# Mutating a nanobody against an archaeal Roadblock/LAMTOR2 domain-containing protein

Target, an archaeal Roadblock/LAMTOR2 domain-containing protein: MEATCMPRKKKTVQNLAAVTEPLTVETSTNDLRARLDEIKAYDSVIGYILRNSTSAAIDLKDPTKIIDYAILSSSALDASQKMSELFNLGDVKDIIVEGKDVKVLSLTVDENKISVFMEKNADCGKILKKLRVA

Starting nanobody, numbered sequentially along the chain: QVQLAESGGGLVQAGGSLRLSCAASGRTDSIKHLGWFRQAPGKERDFVAGILLDFGYPYYADSVKGRFTITRDNYKNTLYLQMDSLKPEDTAVYYCKGDILRGPYFEIYEVWGQGTLVTVSS

The two are predicted to dock like this:
């Protein structure tokens, strides 16, 4: 009898001054997380948030900003939903919010909500291609 | 308007356990983050543990990782901090903090509870 019980990774959230390790248990989410880890290695990328109904992964180069960036992520997605409802746009594919020093690209892939935070001059098109898989 | 009420503080011996509660009331749907901070005598207020409510993902300061656990009661809008293996260095006033997003300009406001004292002796 084969025991295939992989230990469920404990959700690991370290001090905001320490490295944050994402923890998730989703088949499609594992592939997305691998792509997001590649994207985070880009010099212009500050970090990412990946979440769905059962899990969240937050991986930021500066963890002291986790609250601000998480609120920015949620607000961008909420705003896009409200605009779609107000103007009858249907499902929003993605939203980019560009501020003075930072921009966020937010999108939904299947049931996963993703925000990628980056320097203002980063190439969002390159990141979108990496995340959008047919 | 959001109000936070902490409870559960007290005196406990080193190695013991204690559970703190933070009950949120008012317009709780506007809260984006709930967290625990502590202030030891003569020191600044330090982050302990928190949860991003839209994500449901708890996170912890290194000094408490593995010993403290955040949980939520979704029906009561209450955040709990289970504190195990307590040390004298954990002695502090523990505060619950909420971060509220307020429109239309997307301003973030902080709300703090009044604090609950935890004393770890021996």

All structures here were modeled, and every binding outcome is a prediction drawn from them rather than a measurement.

Round 1. Re: G56L, Y57S and Y59Q in the binder's CDR2, predicted binding was about the same as for the starting design, which remained the baseline. Y57 had packed against target A56 and Y59 against target L16, whereas none of the new residues held a steady contact, and the pose shifted. Neither tyrosine appeared essential at this stage.

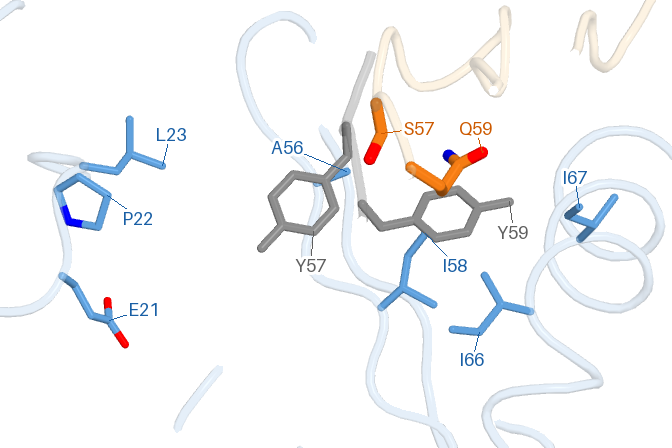
Y57S and Y59Q, with old side chains in gray, new ones in orange and target residues, including A56, I58 and I66, in blue. These views use one predicted model apiece and draw its polar contacts as dashes; some don't hold up in repeat predictions, and the text doesn't count them.

Round 2. Y57D alone likely disfavored complex formation, according to the prediction. The tyrosine had rested on target A56, and the aspartate variant could not be placed with confidence. Since serine had been tolerated in round 1, the trouble may have been a charge beside a nonpolar surface more than the missing ring.

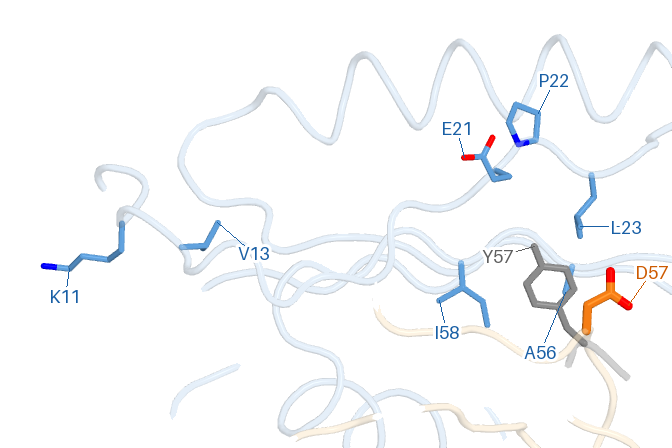
Y57D, with target residues including E21, A56 and I58.

Round 3. Bottom line on D54S, L101Y and I108V: poorer predicted binding. In the baseline, binder D54 hydrogen-bonded to target S74 and made a backbone hydrogen bond with target R51, while CDR3 residues L101 and I108 lay against target I71. No reliable pose emerged. Any relief of the repulsion between D54 and nearby target D78 was apparently outweighed.

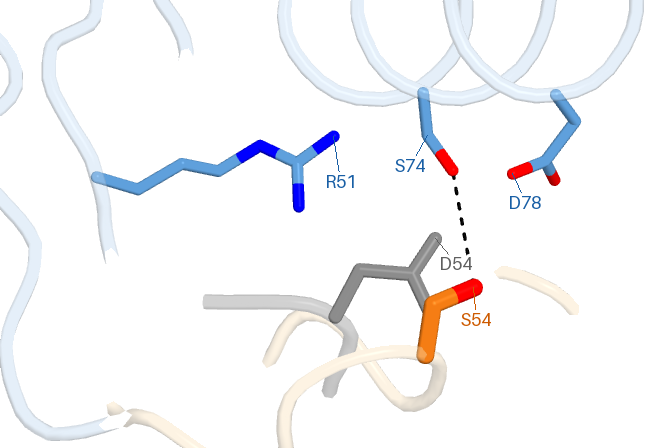
D54S, with target R51, S74 and D78.

Round 4. The H33Y, D54S and F55Y variant was predicted to engage the target less strongly than the baseline did. Binder H33 had touched target I67, and F55 had nestled among target I49, R51, A56, I58 and A70. Burying a hydroxyl in that largely nonpolar site could be costly, but the pose was uncertain and no mutation was isolated.

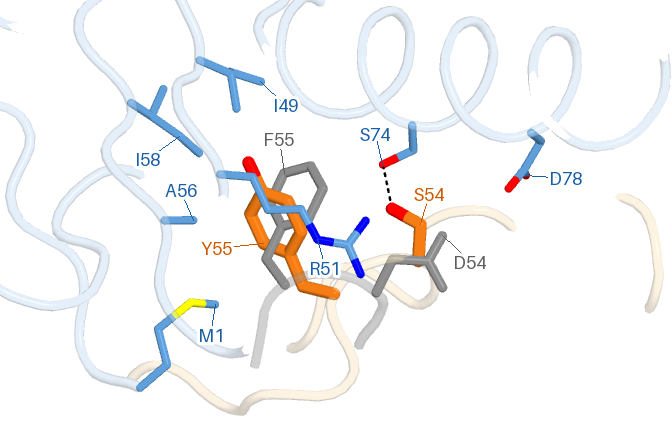
F55Y and D54S, with target residues including I49, R51, I58 and S74.

Round 5. With Y57L and D99L on the binder, computed affinity decreased relative to the baseline. Y57 had contacted target A56, while D99 in CDR3 had only grazed target I67 and I71. Leucine might seem suited to such neighbors, but the variant had no dependable pose from which to explain the loss.

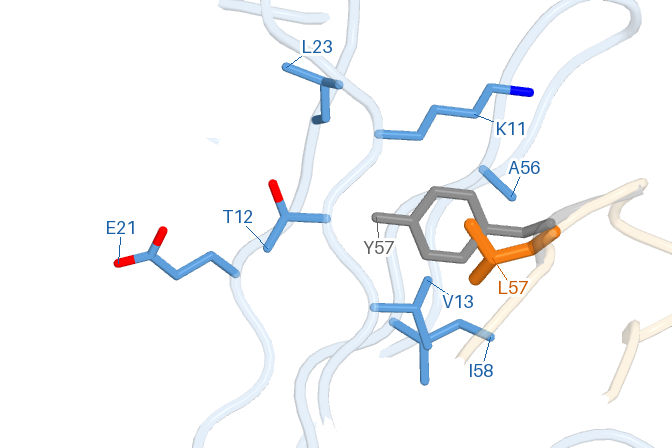
Y57L laid onto the earlier design's pose, with target residues including L23, A56 and I58.

Round 6. Re: F55L and D99N, the binder was predicted to hold the target more loosely, and its placement was uncertain. Leucine may have filled the site around target I49, R51 and A70 less fully than the F55 ring, although neutralizing D99 could also have contributed.

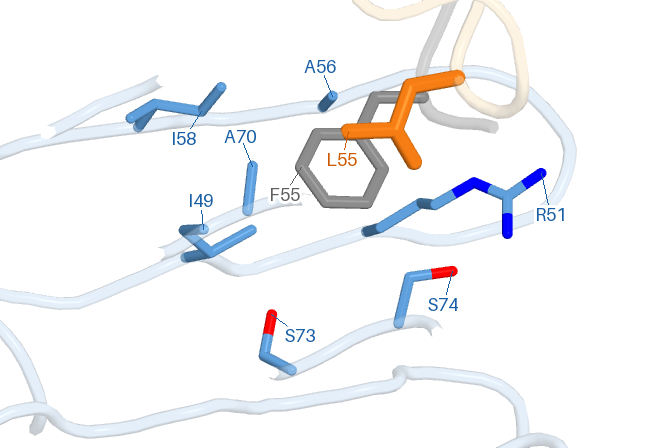
F55L, with target residues including I49, R51, I58 and A70.

Round 7. L52G with L101D was predicted to disfavor complex formation. Binder L52 had packed against target I66 and A70, and L101 against target I71, all helical residues. The variant found no convincing pose. Removing one leucine side chain and swapping the other for a charge plausibly stripped hydrophobic cover from this surface.

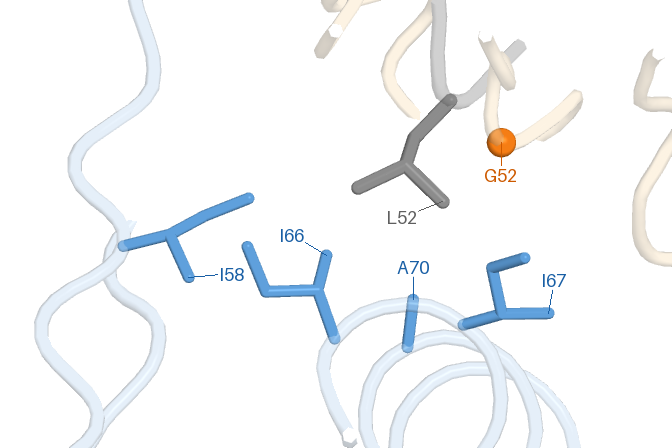
L52G, with target I58, I66, I67 and A70.

Round 8. Bottom line on Y57Q, Y59S and D99F: poorer modeled binding. The tyrosines that had met target A56 and L16 were gone, and no trustworthy pose remained. Because both had accepted polar replacements in round 1, suspicion fell on the bulky F99, though it was not tested alone.

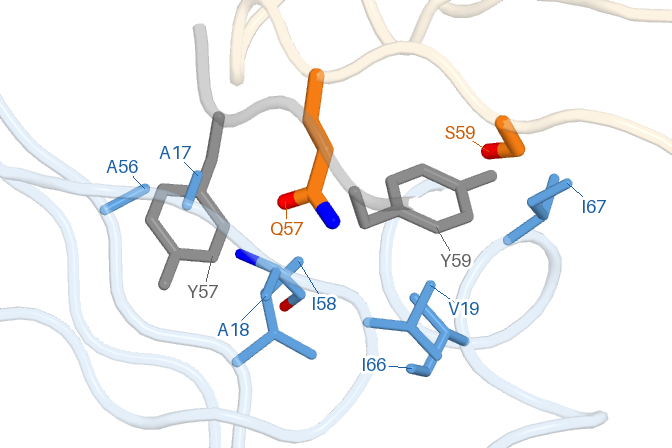
Y57Q and Y59S, with target residues including A56, I58, I66 and I67.

Round 9. The D99E variant engaged the target less strongly in the model than the baseline did. Aspartate had only brushed target I67 and I71, yet lengthening it by one methylene left the pose unresolved. With the charge unchanged, a constraint on space or loop shape was possible, but the contacts did not explain the result.

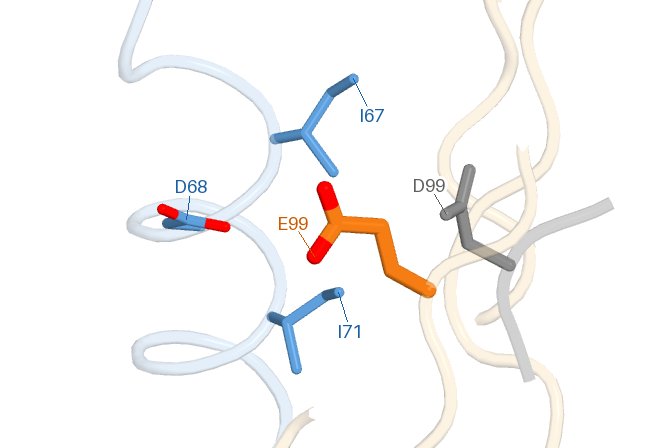
D99E, with target I67, D68 and I71.

Round 10. With K32F, G56N and P58R, predicted affinity increased greatly, and this variant became the baseline. In CDR1, K32 had touched target I71 and formed a salt bridge with target D78. F32 packed against target A70 and I71 in a different pose, suggesting that a nonpolar ring suited this helical patch. Binder N56 and R58, like their predecessors, made no steady contact, but losing a glycine and a proline could have reshaped CDR2, so the gain belonged to the set.

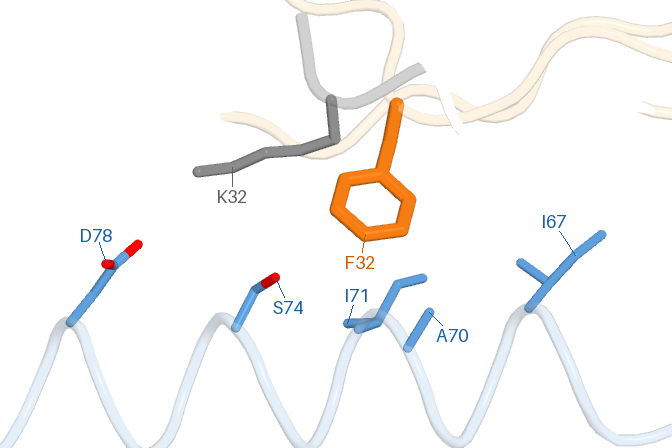
K32F, with target I67, A70, I71, S74 and D78.

Round 11. Re: I100V and F106R in CDR3, the binder was predicted to bind more tightly, and both mutations were carried forward. F106 had leaned on target S75, whereas R106 hydrogen-bonded to it, a plausible better match for a serine hydroxyl. Position 100 had no lasting target contact before or after, though an indirect contribution remained possible.

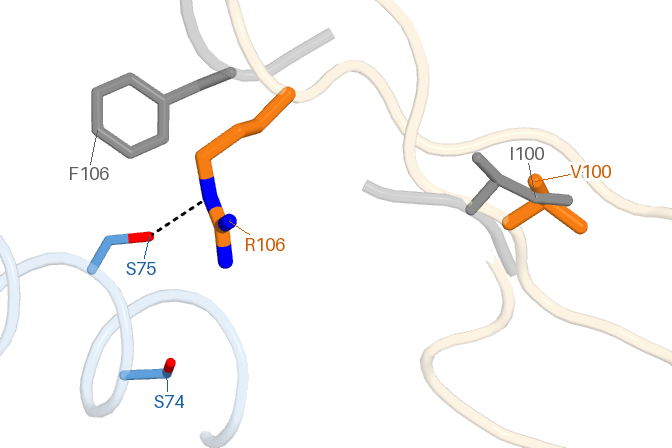
F106R and I100V, with target S74 and S75.

Round 12. F32Y with D99N likely disfavored formation of the modeled complex. The pose shifted, the ring at position 32 moved from target A70 and I71 to I67 and I71, and binder Y57 lost its contact with target I66. N99 skimmed target I67 just as aspartate had. The added hydroxyl may have displaced the ring, but D99N had also been part of the loss in round 6.

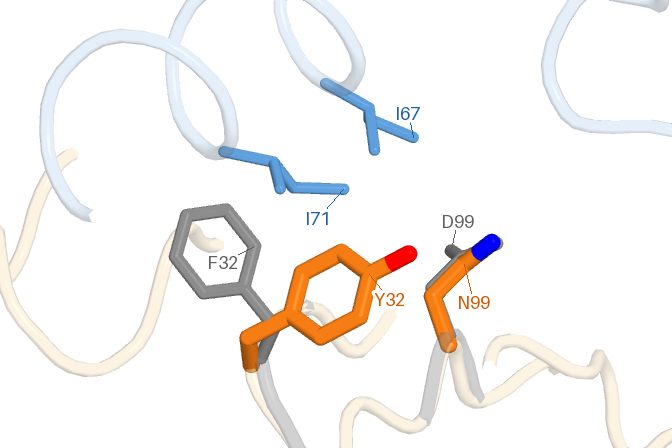
F32Y and D99N, with the old binder laid onto the new pose and target I67 and I71 drawn.

Round 13. Bottom line on Y109V: predicted binding was essentially unaffected, and the baseline kept its tyrosine. Neither residue at this CDR3 position touched the target steadily. Binder Y57 again lost its packing against target I66, which suggested that this contact mattered little.

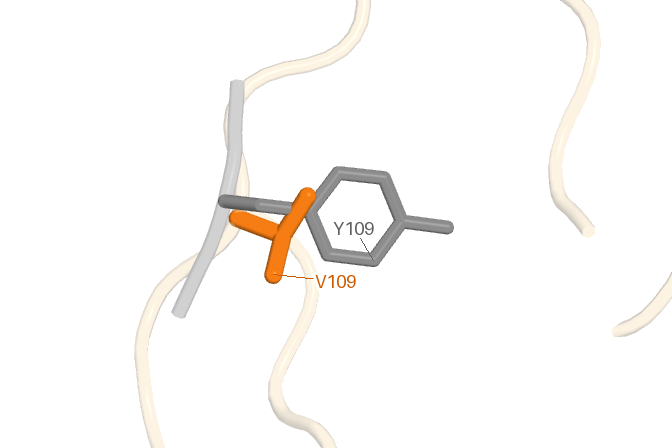
Y109V, with no target residue close enough to be drawn.

Round 14. The Y59A variant was predicted to engage the target far less strongly than the baseline did. Y59 had by now come to rest on target I66, whereas alanine held no steady contact and the pose shifted. The contrast with round 1, where Y59Q was tolerated alongside other mutations, suggested that the ring had become an anchor in the newer pose.

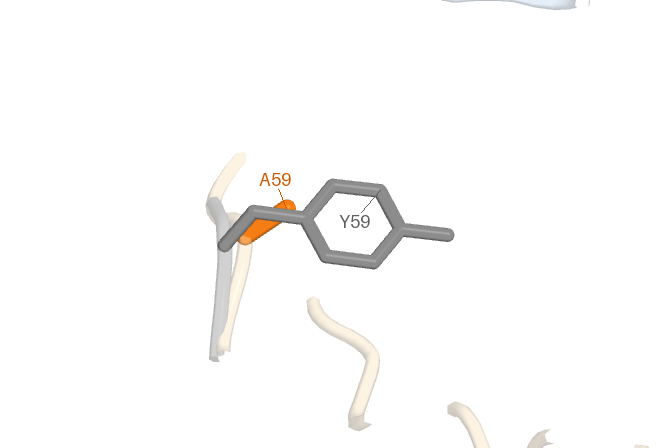
Y59A, with the old binder laid onto the new pose and no target residue close enough to be drawn.

Round 15. With I108K in CDR3, computed affinity increased, and the variant became the baseline. Lysine packed against target I71 as isoleucine had, while binder D99 gained packing against target I67 and binder Y57 let go of target I66. Lysine's methylenes probably preserved the nonpolar contact while leaving its charge exposed. No new salt bridge appeared.

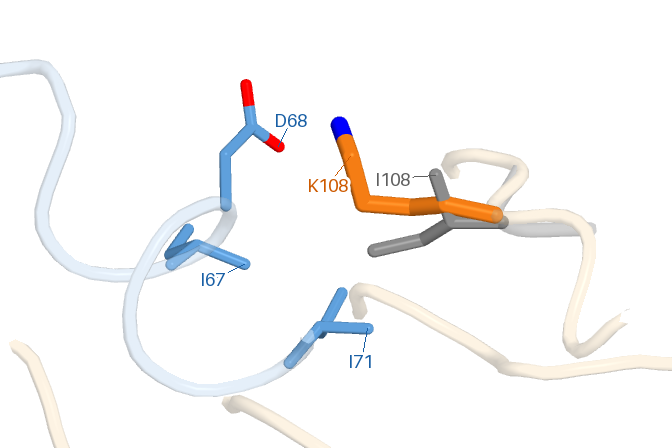
I108K, with target I67, D68 and I71.

Round 16. Re: F32K, L52I and R106F, predicted binding was looser, and the baseline stood. K32 kept target I71 but lost A70, F106 gave up the arginine's hydrogen bonds to target S74 and S75, and I52 retained target I66 and A70. As the pose shifted, binder F55 gained target I58, but Y57 lost a hydrogen bond to that residue's backbone and L101 left target I71. The result was consistent with rounds 10 and 11 without isolating either reversal.

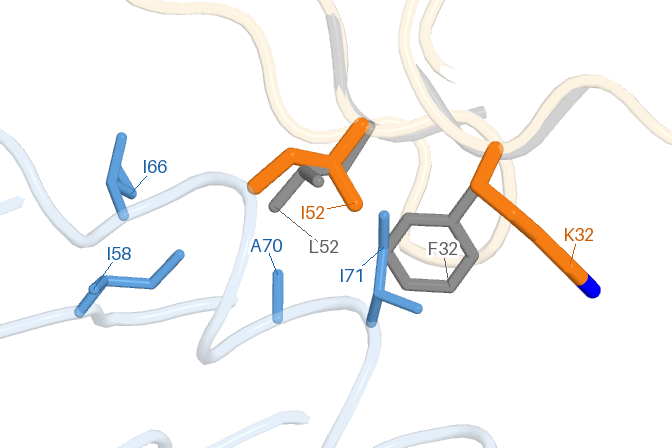
L52I and F32K, with the old binder laid onto the new pose and target I58, I66, A70 and I71 drawn.

The best design came from round 15 and carried K32F, G56N, P58R, I100V, F106R and I108K. It had a confidently modeled interface and was predicted to bind far better than the start.

Final sequence: QVQLAESGGGLVQAGGSLRLSCAASGRTDSIFHLGWFRQAPGKERDFVAGILLDFNYRYYADSVKGRFTITRDNYKNTLYLQMDSLKPEDTAVYYCKGDVLRGPYREKYEVWGQGTLVTVSS

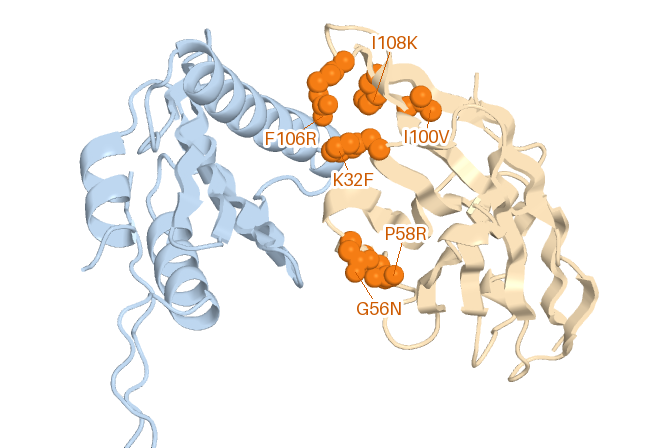
The whole final complex, with the target in pale blue, the binder in pale orange and side chains that differ from the start as orange spheres.

The predictions favored a binder that covered the target's nonpolar helical patch of I66, I67, A70 and I71. Binder F32, L52, Y59 and L101 supplied aromatic or aliphatic packing there, joined by H33, D99 and K108. On the target's strands, binder F55 met I49 and R51, while Y57 lay along A56, A57 and I58 and hydrogen-bonded to the I58 backbone. Target S74 and S75 appeared to suit a hydrogen-bond donor such as binder R106.

Single mutations gave the clearest support for a large side chain at binder position 59, lysine over isoleucine at 108 and, in the starting pose, avoiding aspartate at 57 and glutamate at 99. Combined mutations argued more tentatively against hydroxyls on F32 or F55, a smaller residue at 52 or 55, and replacing D54 or L101. Every variant that altered D99 was predicted to bind worse, so the predictions also favored keeping that aspartate despite its modest contact.